Designing a minibinder against D,D-heptose 1,7-bisphosphate phosphatase

The target is D,D-heptose 1,7-bisphosphate phosphatase from Hypericibacter.

Target sequence: MGHPLHANGCWFERRLSVASARESSALFLDRDGVVIEDEGYLADPKKVRLIPGAREALVVARAKGWHVALVTNQSGIGRGMYGWNEFAAVQAAMMAALGDAAATIELVAACPHYPSHPWRKPEPGMILAALQALGADPAKSWMVGDKAADLKAGRAAKLAGGFIVGTGEGRNERAGAMACGGNGFALRSIDSIAALGPWLKGAGAS

Starting binder: MDYSKLSNKEIQRLFERFEKLIEEKGEEGEKEVEARFEDFDKKKGLPPEFLRALTISKGKLRELRRALAAQ

Structure prediction before any mutation:
């Protein structure tokens, strides 16, 4: 059995167990710089480190009944720096570090293509495919990323809004990301994924 | 700059900049990038990920030139 590759060469994996989210809302998360530290060309599972608060944010999202999906550009694969076997090993290490919270992540989409592809952020293809597979309402869903391309992908998918984090590339990318706001796309700047739990519990999520 | 000290993320950014340079400047960018690759060939102690990225990028540049020469 091979990796869960879509016909277009992207990774597209439903991590099904039983009944998942009870809401139509979805949280789309970048991986590098949002859930795990951004190492560049990350191919070594021993270098996986969770961003503080990632586990807790996923626990709250599950308790609130939200769908959660990872949507990640993996251009290192398209460039030939590493392959899907290395990606899978890194994913397994991340899921192990997340422990029981890993079950919150219902879907993983990863685009290996470079420099462009309809699924490569800032294009919305991964988000759109995930919305359809999850049955999620884009108008109730949010993107969380560390780059302007993440927010642009969320806006292009007509999501309700996006968060730019301060981890990963976020400090360097904040000005460009904040320019994505307006016309029905809410934009928030947060220090890290750790701020999502409180947000999900409060009025912002409703 | 001491390229032997670059992190993997810095290596990624560096080679992405080379690709943009080629895309934006065409032949002038290709010549500039090739000169940089020749300088890197003279250096010792480059990180393994740097050497891998360099090898891949040199191959892509060579393929680009072959394709253009065939037109």
């Amino acid at each position: 059995m091979g990796h869960p590759l879509h016909a277009n060469g992207c990774w597209f994996e439903r991590r099904l167990s039983v009944a998942s989210a009870r809401e139509s809302s979805a949280l789309f998360l970048d991986r590098d710089g949002v859930v795990i530290e951004d190492e560049g060309y990350l191919a070594d599972p021993k270098k996986v480190r969770l961003i503080p608060g990632a586990r807790e944010a996923l626990v709250v999202a599950r308790a609130k009944g939200w769908h959660v999906a990872l949507v990640t550009n993996q251009s290192g694969i398209g460039r030939g720096m590493y392959g899907w076997n290395e990606f899978a090993a890194v994913q397994a290490a991340m899921m192990a570090a997340l422990g029981d919270a890993a079950a919150t992540i219902e879907l993983v989409a990863a685009c290996p293509h470079y420099p462009s592809h309809p699924w490569r952020k800032p294009e919305p293809g991964m988000i759109l495919a995930a919305l359809q597979a999850l049955g999620a309402d884009p108008a109730k869903s949010w993107m969380v990323g560390d780059k302007a391309a993440d927010l642009k992908a969320g806006r292009a998918a007509k999501l309700a809004g996006g968060f730019i984090v301060g981890t990963g590339e976020g400090r360097n990318e904040r000005a460009g990301a904040m320019a994505c706001g307006g016309n029905g796309f809410a934009l928030r700047s947060i220090d890290s994924i750790a701020a999502l739990g409180p947000w999900l519990k409060g009025a912002g999520a409703s | 700059m001491d390229y032997s000290k670059l992190s993997n993320k810095e290596i990624q950014r560096l080679f992405e900049r080379f690709e943009k340079l080629i895309e934006e400047k065409g032949e002038e960018g290709e010549k500039e990038v090739e000169a940089r690759f020749e300088d890197f060939d003279k250096k010792k102690g480059l990180p393994p990920e740097f050497l891998r990225a360099l090898t891949i990028s040199k191959g892509k540049l060579r393929e680009l030139r072959r394709a253009l020469a065939a037109q």

All structures and effects on binding described here are computed rather than measured.

The first variant changes Lys9 to Glu, Gln12 to Arg and Glu16 to Tyr in binder helix 1. The starting design, our initial reference, has no reliable placement on the target, so the old residues have no assignable contacts. The calculation disfavors the variant, which also lacks a reliable placement.

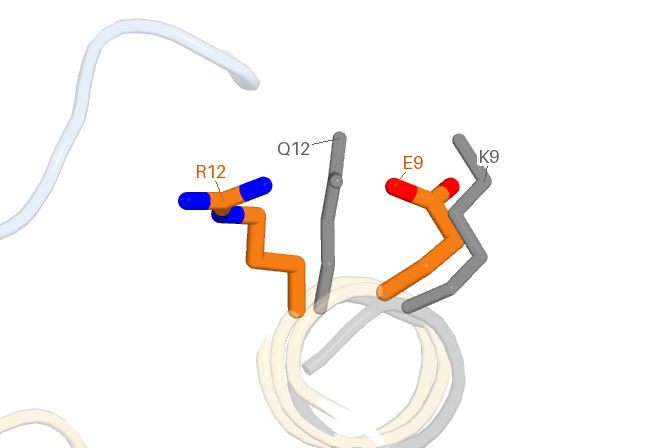
Lys9 to Glu and Gln12 to Arg, with old side chains gray and new ones orange; target residues, blue in other close-ups, are too distant to draw. Dashes in these pictures mark polar contacts in a single prediction; the text counts only contacts that most of the models share.

Changing Arg52 to Glu reverses a charge in helix 3, at a position with no known partner. This is a poorer predicted binder than the reference, and there is no trustworthy pose to explain why.

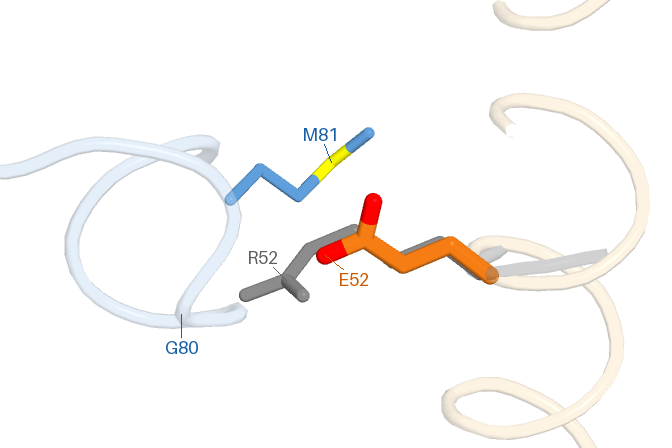
Arg52 to Glu, with target Gly80 and Met81.

The next variant combines Ile11 to Val and Glu19 to Ile in helix 1 with Glu49 to Gln in helix 3, again without known contacts. It is disfavored by the calculation, and its placement stays uncertain.

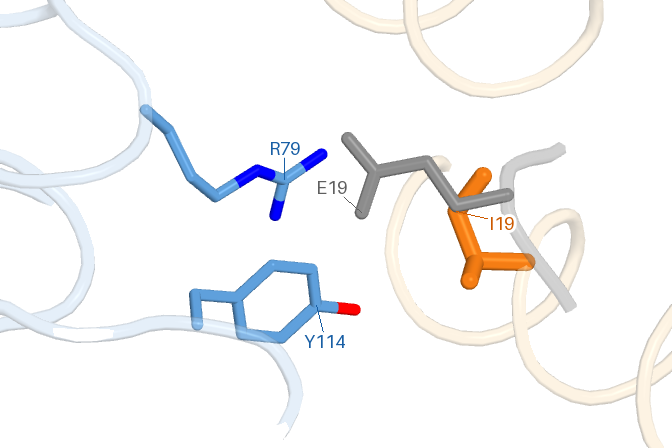
Glu19 to Ile, with target Arg79 and Tyr114.

Glu16 to Lys alone reverses a helix 1 charge whose partners are undefined. Predicted binding is poorer. No dependable pose emerges, although the result suggests that a positive charge is unwelcome here.

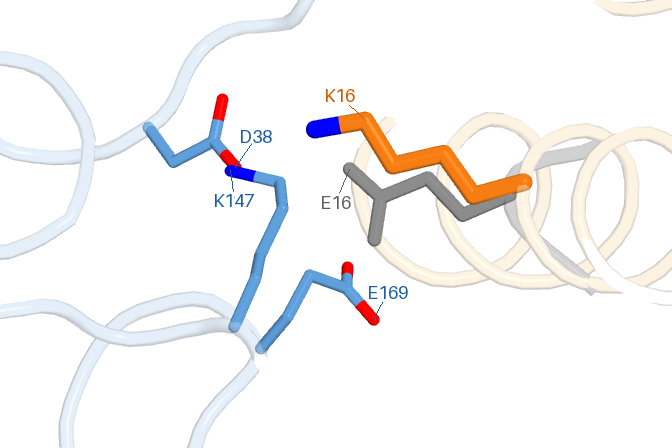
Glu16 to Lys, with target Asp38, Lys147 and Glu169.

Still on the unplaced starting design, Arg13 to Val in helix 1 joins Glu49 to Gln and Ala53 to Asp in helix 3. The calculation disfavors the combination and offers no reliable contacts to interpret.

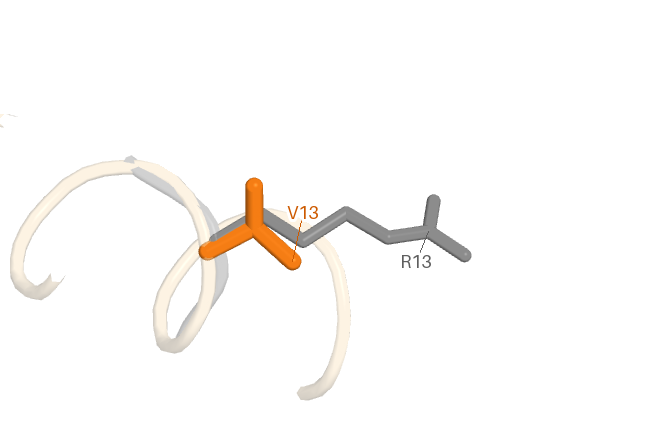
Arg13 to Val, with no target residue near enough to draw.

Glu30 to Leu replaces a helix 2 acid, also without assigned contacts, with a hydrophobic residue. This variant is favored by the calculation and becomes the reference. The binder now has a defined pose, yet Leu30 makes no consistent contact with the target. Its effect may be indirect, perhaps through the binder's own fold.

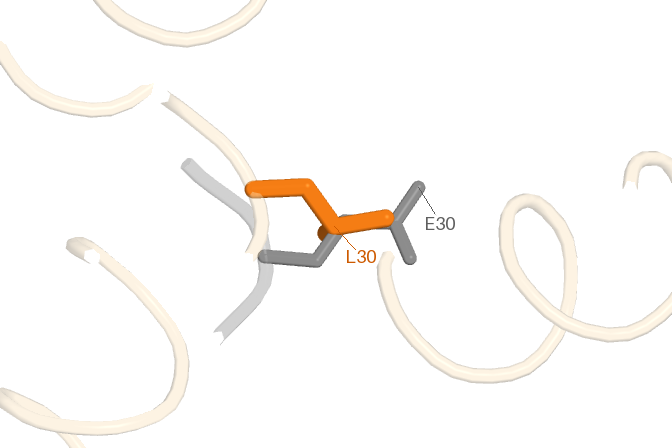
Glu30 to Leu, with no target residue within drawing range.

With Leu30 retained, the substitutions are Gln12 to Asp, Glu49 to Asp and Arg52 to His. In the reference, Gln12 rests against target Tyr41, while Arg52 lies against target Met81 and Glu49 just grazes it. The result is a much poorer predicted binder, with no dependable pose. Shortening these side chains may remove useful packing, but none can be blamed individually.

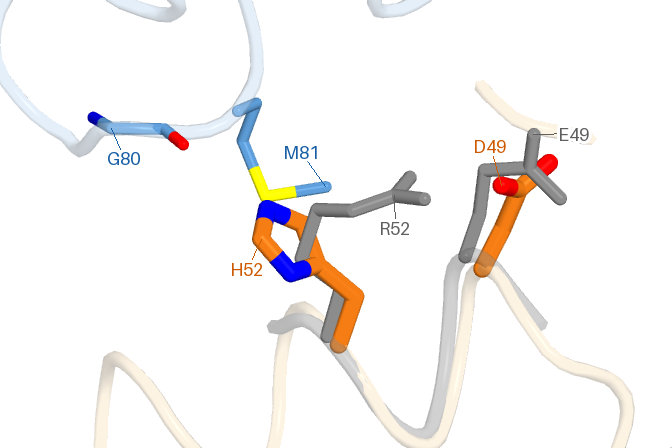
Arg52 to His and Glu49 to Asp, with target Gly80 and Met81.

Ala53 to Val enlarges a helix 3 residue that sits against target Met81. The calculation disfavors it, and the placement becomes uncertain. Branched valine may crowd a spot that suits alanine, and it is also less comfortable in a helix.

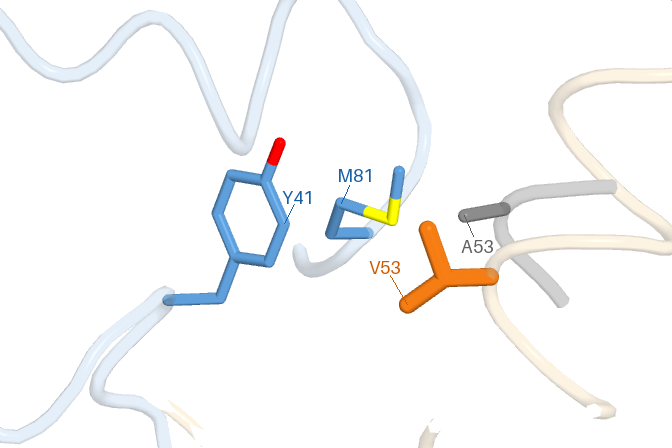
Ala53 to Val, with target Tyr41 and Met81.

Next come Lys9 to Arg and Glu19 to Asp in helix 1, with Ile56 to Ala in helix 3. Lys9 forms salt bridges with target Asp38 and Glu169 and touches Gly40, but lies near the target's like-charged Lys147. Glu19 pairs with target Arg79, and Ile56 covers target Arg79, Gly80 and Met81. The variant is a much better predicted binder, and all three substitutions enter the reference.

The pose shifts. Arg9 keeps both salt bridges, hydrogen bonds to the backbone of target Gly168 and avoids the close approach to Lys147. Asp19 pairs with target Arg79 and Arg120 and lies against Tyr114 and Pro115. Ala56 still touches Arg79, and its backbone hydrogen bonds to Tyr114. Binder Gln12 gains contact with target Gly40 and a hydrogen bond to the Tyr41 backbone, while binder Arg13 settles against target Glu169. The smaller side chains may let the helices seat more snugly, though the credit belongs to the group.

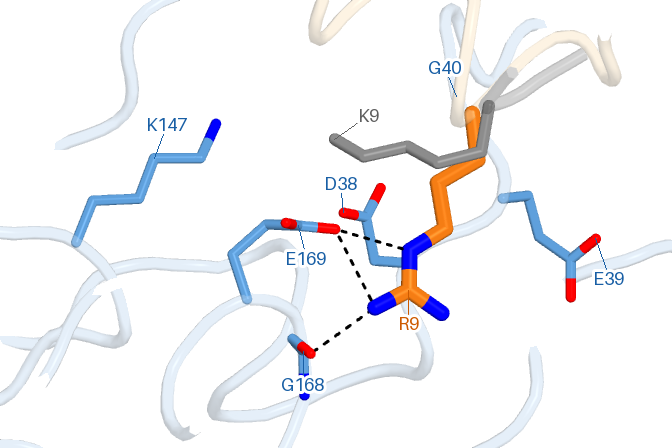
Lys9 to Arg, with target residues including Asp38, Lys147, Gly168 and Glu169.

Another variant changes Arg13 to Ala, Ser57 to Asn and Leu64 to Ala. Arg13 forms a salt bridge with target Glu169; in helix 3, Ser57 hydrogen bonds to target Arg79 and Leu64 touches target Pro115. The set is strongly disfavored by the calculation and leaves no reliable pose. Disturbing charge pairing, hydrogen bonding and hydrophobic packing together plausibly loosens both helices from the target.

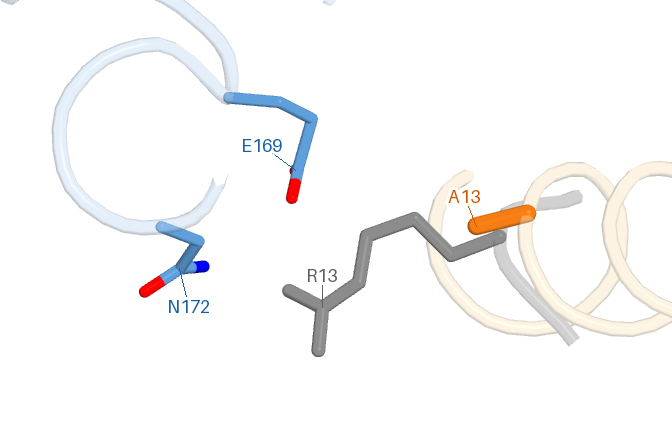
Arg13 to Ala, with target Glu169 and Asn172.

Asp19 to Asn alters the residue that pairs with target Arg79 and Arg120 beside Tyr114 and Pro115. Predicted binding is far poorer, and the binder can no longer be placed with confidence. Asparagine has nearly the shape of aspartate but is neutral, so this single substitution points to the importance of the negative charge.

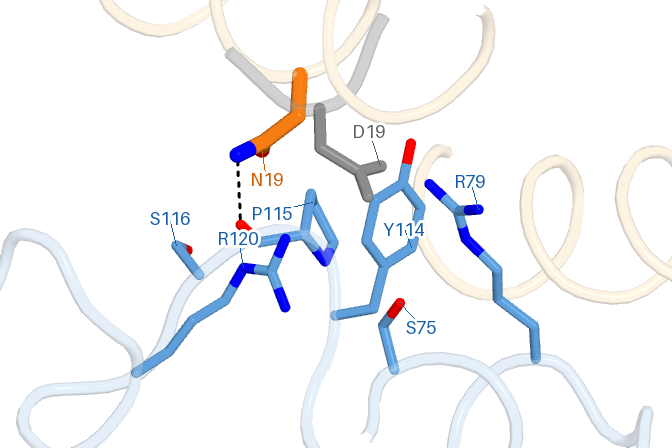
Asp19 to Asn, with target residues including Arg79, Tyr114, Pro115 and Arg120.

Asn8 to Lys, Arg9 to Met and Asp19 to Pro all fall in helix 1. Asn8 touches target Gly40, Arg9 pairs with target Asp38 and Glu169, and Asp19 with the two target arginines. The calculation strongly disfavors this variant, whose pose is unresolved. Losing the charges at 9 and 19 is a likely cause, and proline may also distort the helix.

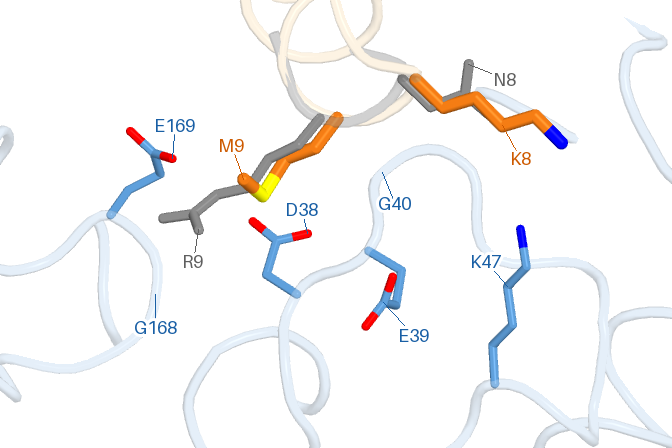
Arg9 to Met and Asn8 to Lys, with target residues including Asp38, Gly40 and Glu169.

Now consider Arg9 to Leu, Ser57 to Gln and Leu64 to Phe. The old residues meet the target's Asp38 and Glu169 pair, Arg79 and Pro115, respectively. This is a much poorer predicted binder. Leu9 lies against target Asp38, Glu39 and Gly40 but cannot form salt bridges. Gln57 keeps the hydrogen bond to Arg79 and touches target Tyr114, whereas Phe64 finds no steady partner. Binder Ala53 also loses target Met81, and binder Lys60 loses Pro115. Both lost charge pairing and looser helix 3 packing may contribute.

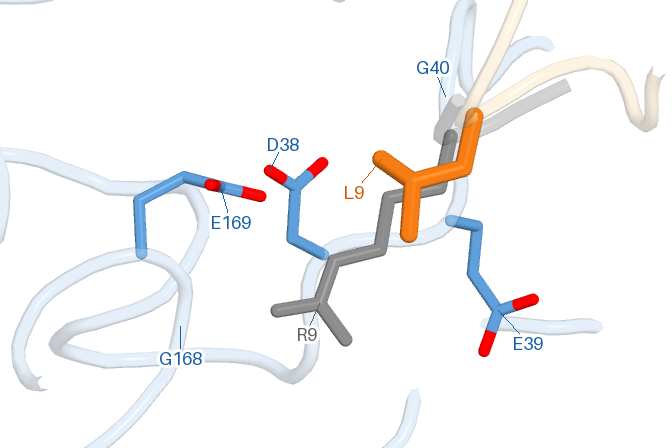
Arg9 to Leu, with target Asp38, Glu39, Gly40, Gly168 and Glu169.

Glu16 to Asp is combined with Lys43 to Ile and Glu49 to Asp. Glu16 pairs with target Lys147, Lys43 sits in a loop without lasting target contact, and Glu49 touches target Met81. The calculation favors the variant, making it the reference. Asp16 now bridges target Arg120 as well as Lys147, while Ile43 remains unengaged and Asp49 stays against Met81. The added salt bridge is the likeliest reason, although no variant isolates it.

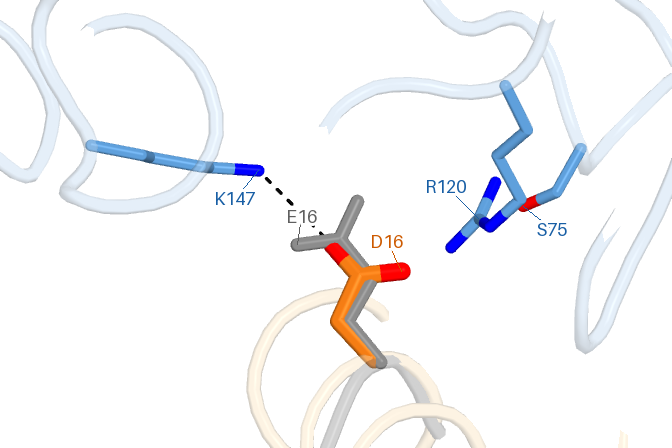
Glu16 to Asp, with target Ser75, Arg120 and Lys147.

Arg17 to Lys conserves the charge of a helix 1 residue with no consistent target partner. Predicted binding is essentially unchanged, and the reference keeps Arg17. Lys17 is likewise unengaged, which probably explains the tolerance. Binder Ala53 loses contact with target Met81 at no evident cost.

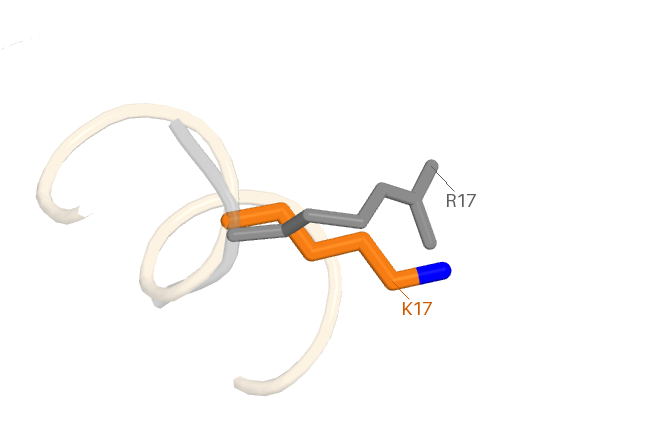
Arg17 to Lys, with no target residue close enough to show.

The best design carries Arg9, Asp16, Asp19, Leu30, Ile43, Asp49 and Ala56. It is a far better predicted binder than the start, with a confidently modelled interface.

Final binder: MDYSKLSNREIQRLFDRFDKLIEEKGEEGLKEVEARFEDFDKIKGLPPDFLRALTASKGKLRELRRALAAQ

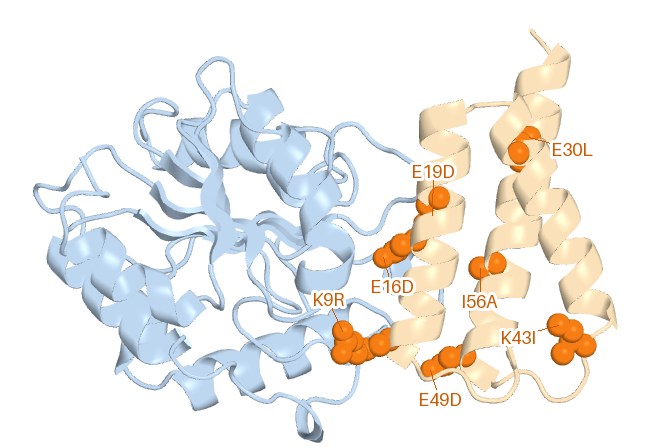
The final complex, with the target pale blue, the binder pale orange and side chains that differ from the start as orange spheres.

The predictions favor matched charges along binder helix 1: Arg9 facing target Asp38 and Glu169, Arg13 also facing Glu169, and short acids at 16 and 19 facing the target's basic patch of Arg79, Arg120 and Lys147. The evidence is cleanest for Asp19. Binder Asn8 and Gln12 add neutral polar side chains against the target's Gly40 loop.

On helix 3, they favor small residues at 53, 56 and 57 against target Met81, Arg79 and Tyr114, with Lys60 and Leu64 packing against target Pro115. Away from the interface, leucine is preferred to glutamate at 30. They argue against neutralizing Asp19, placing lysine at 16 or glutamate at 52, and enlarging Ala53 to valine. Removing the positive charge at 9 or 13 also looks unfavorable, though that evidence comes only from combined substitutions.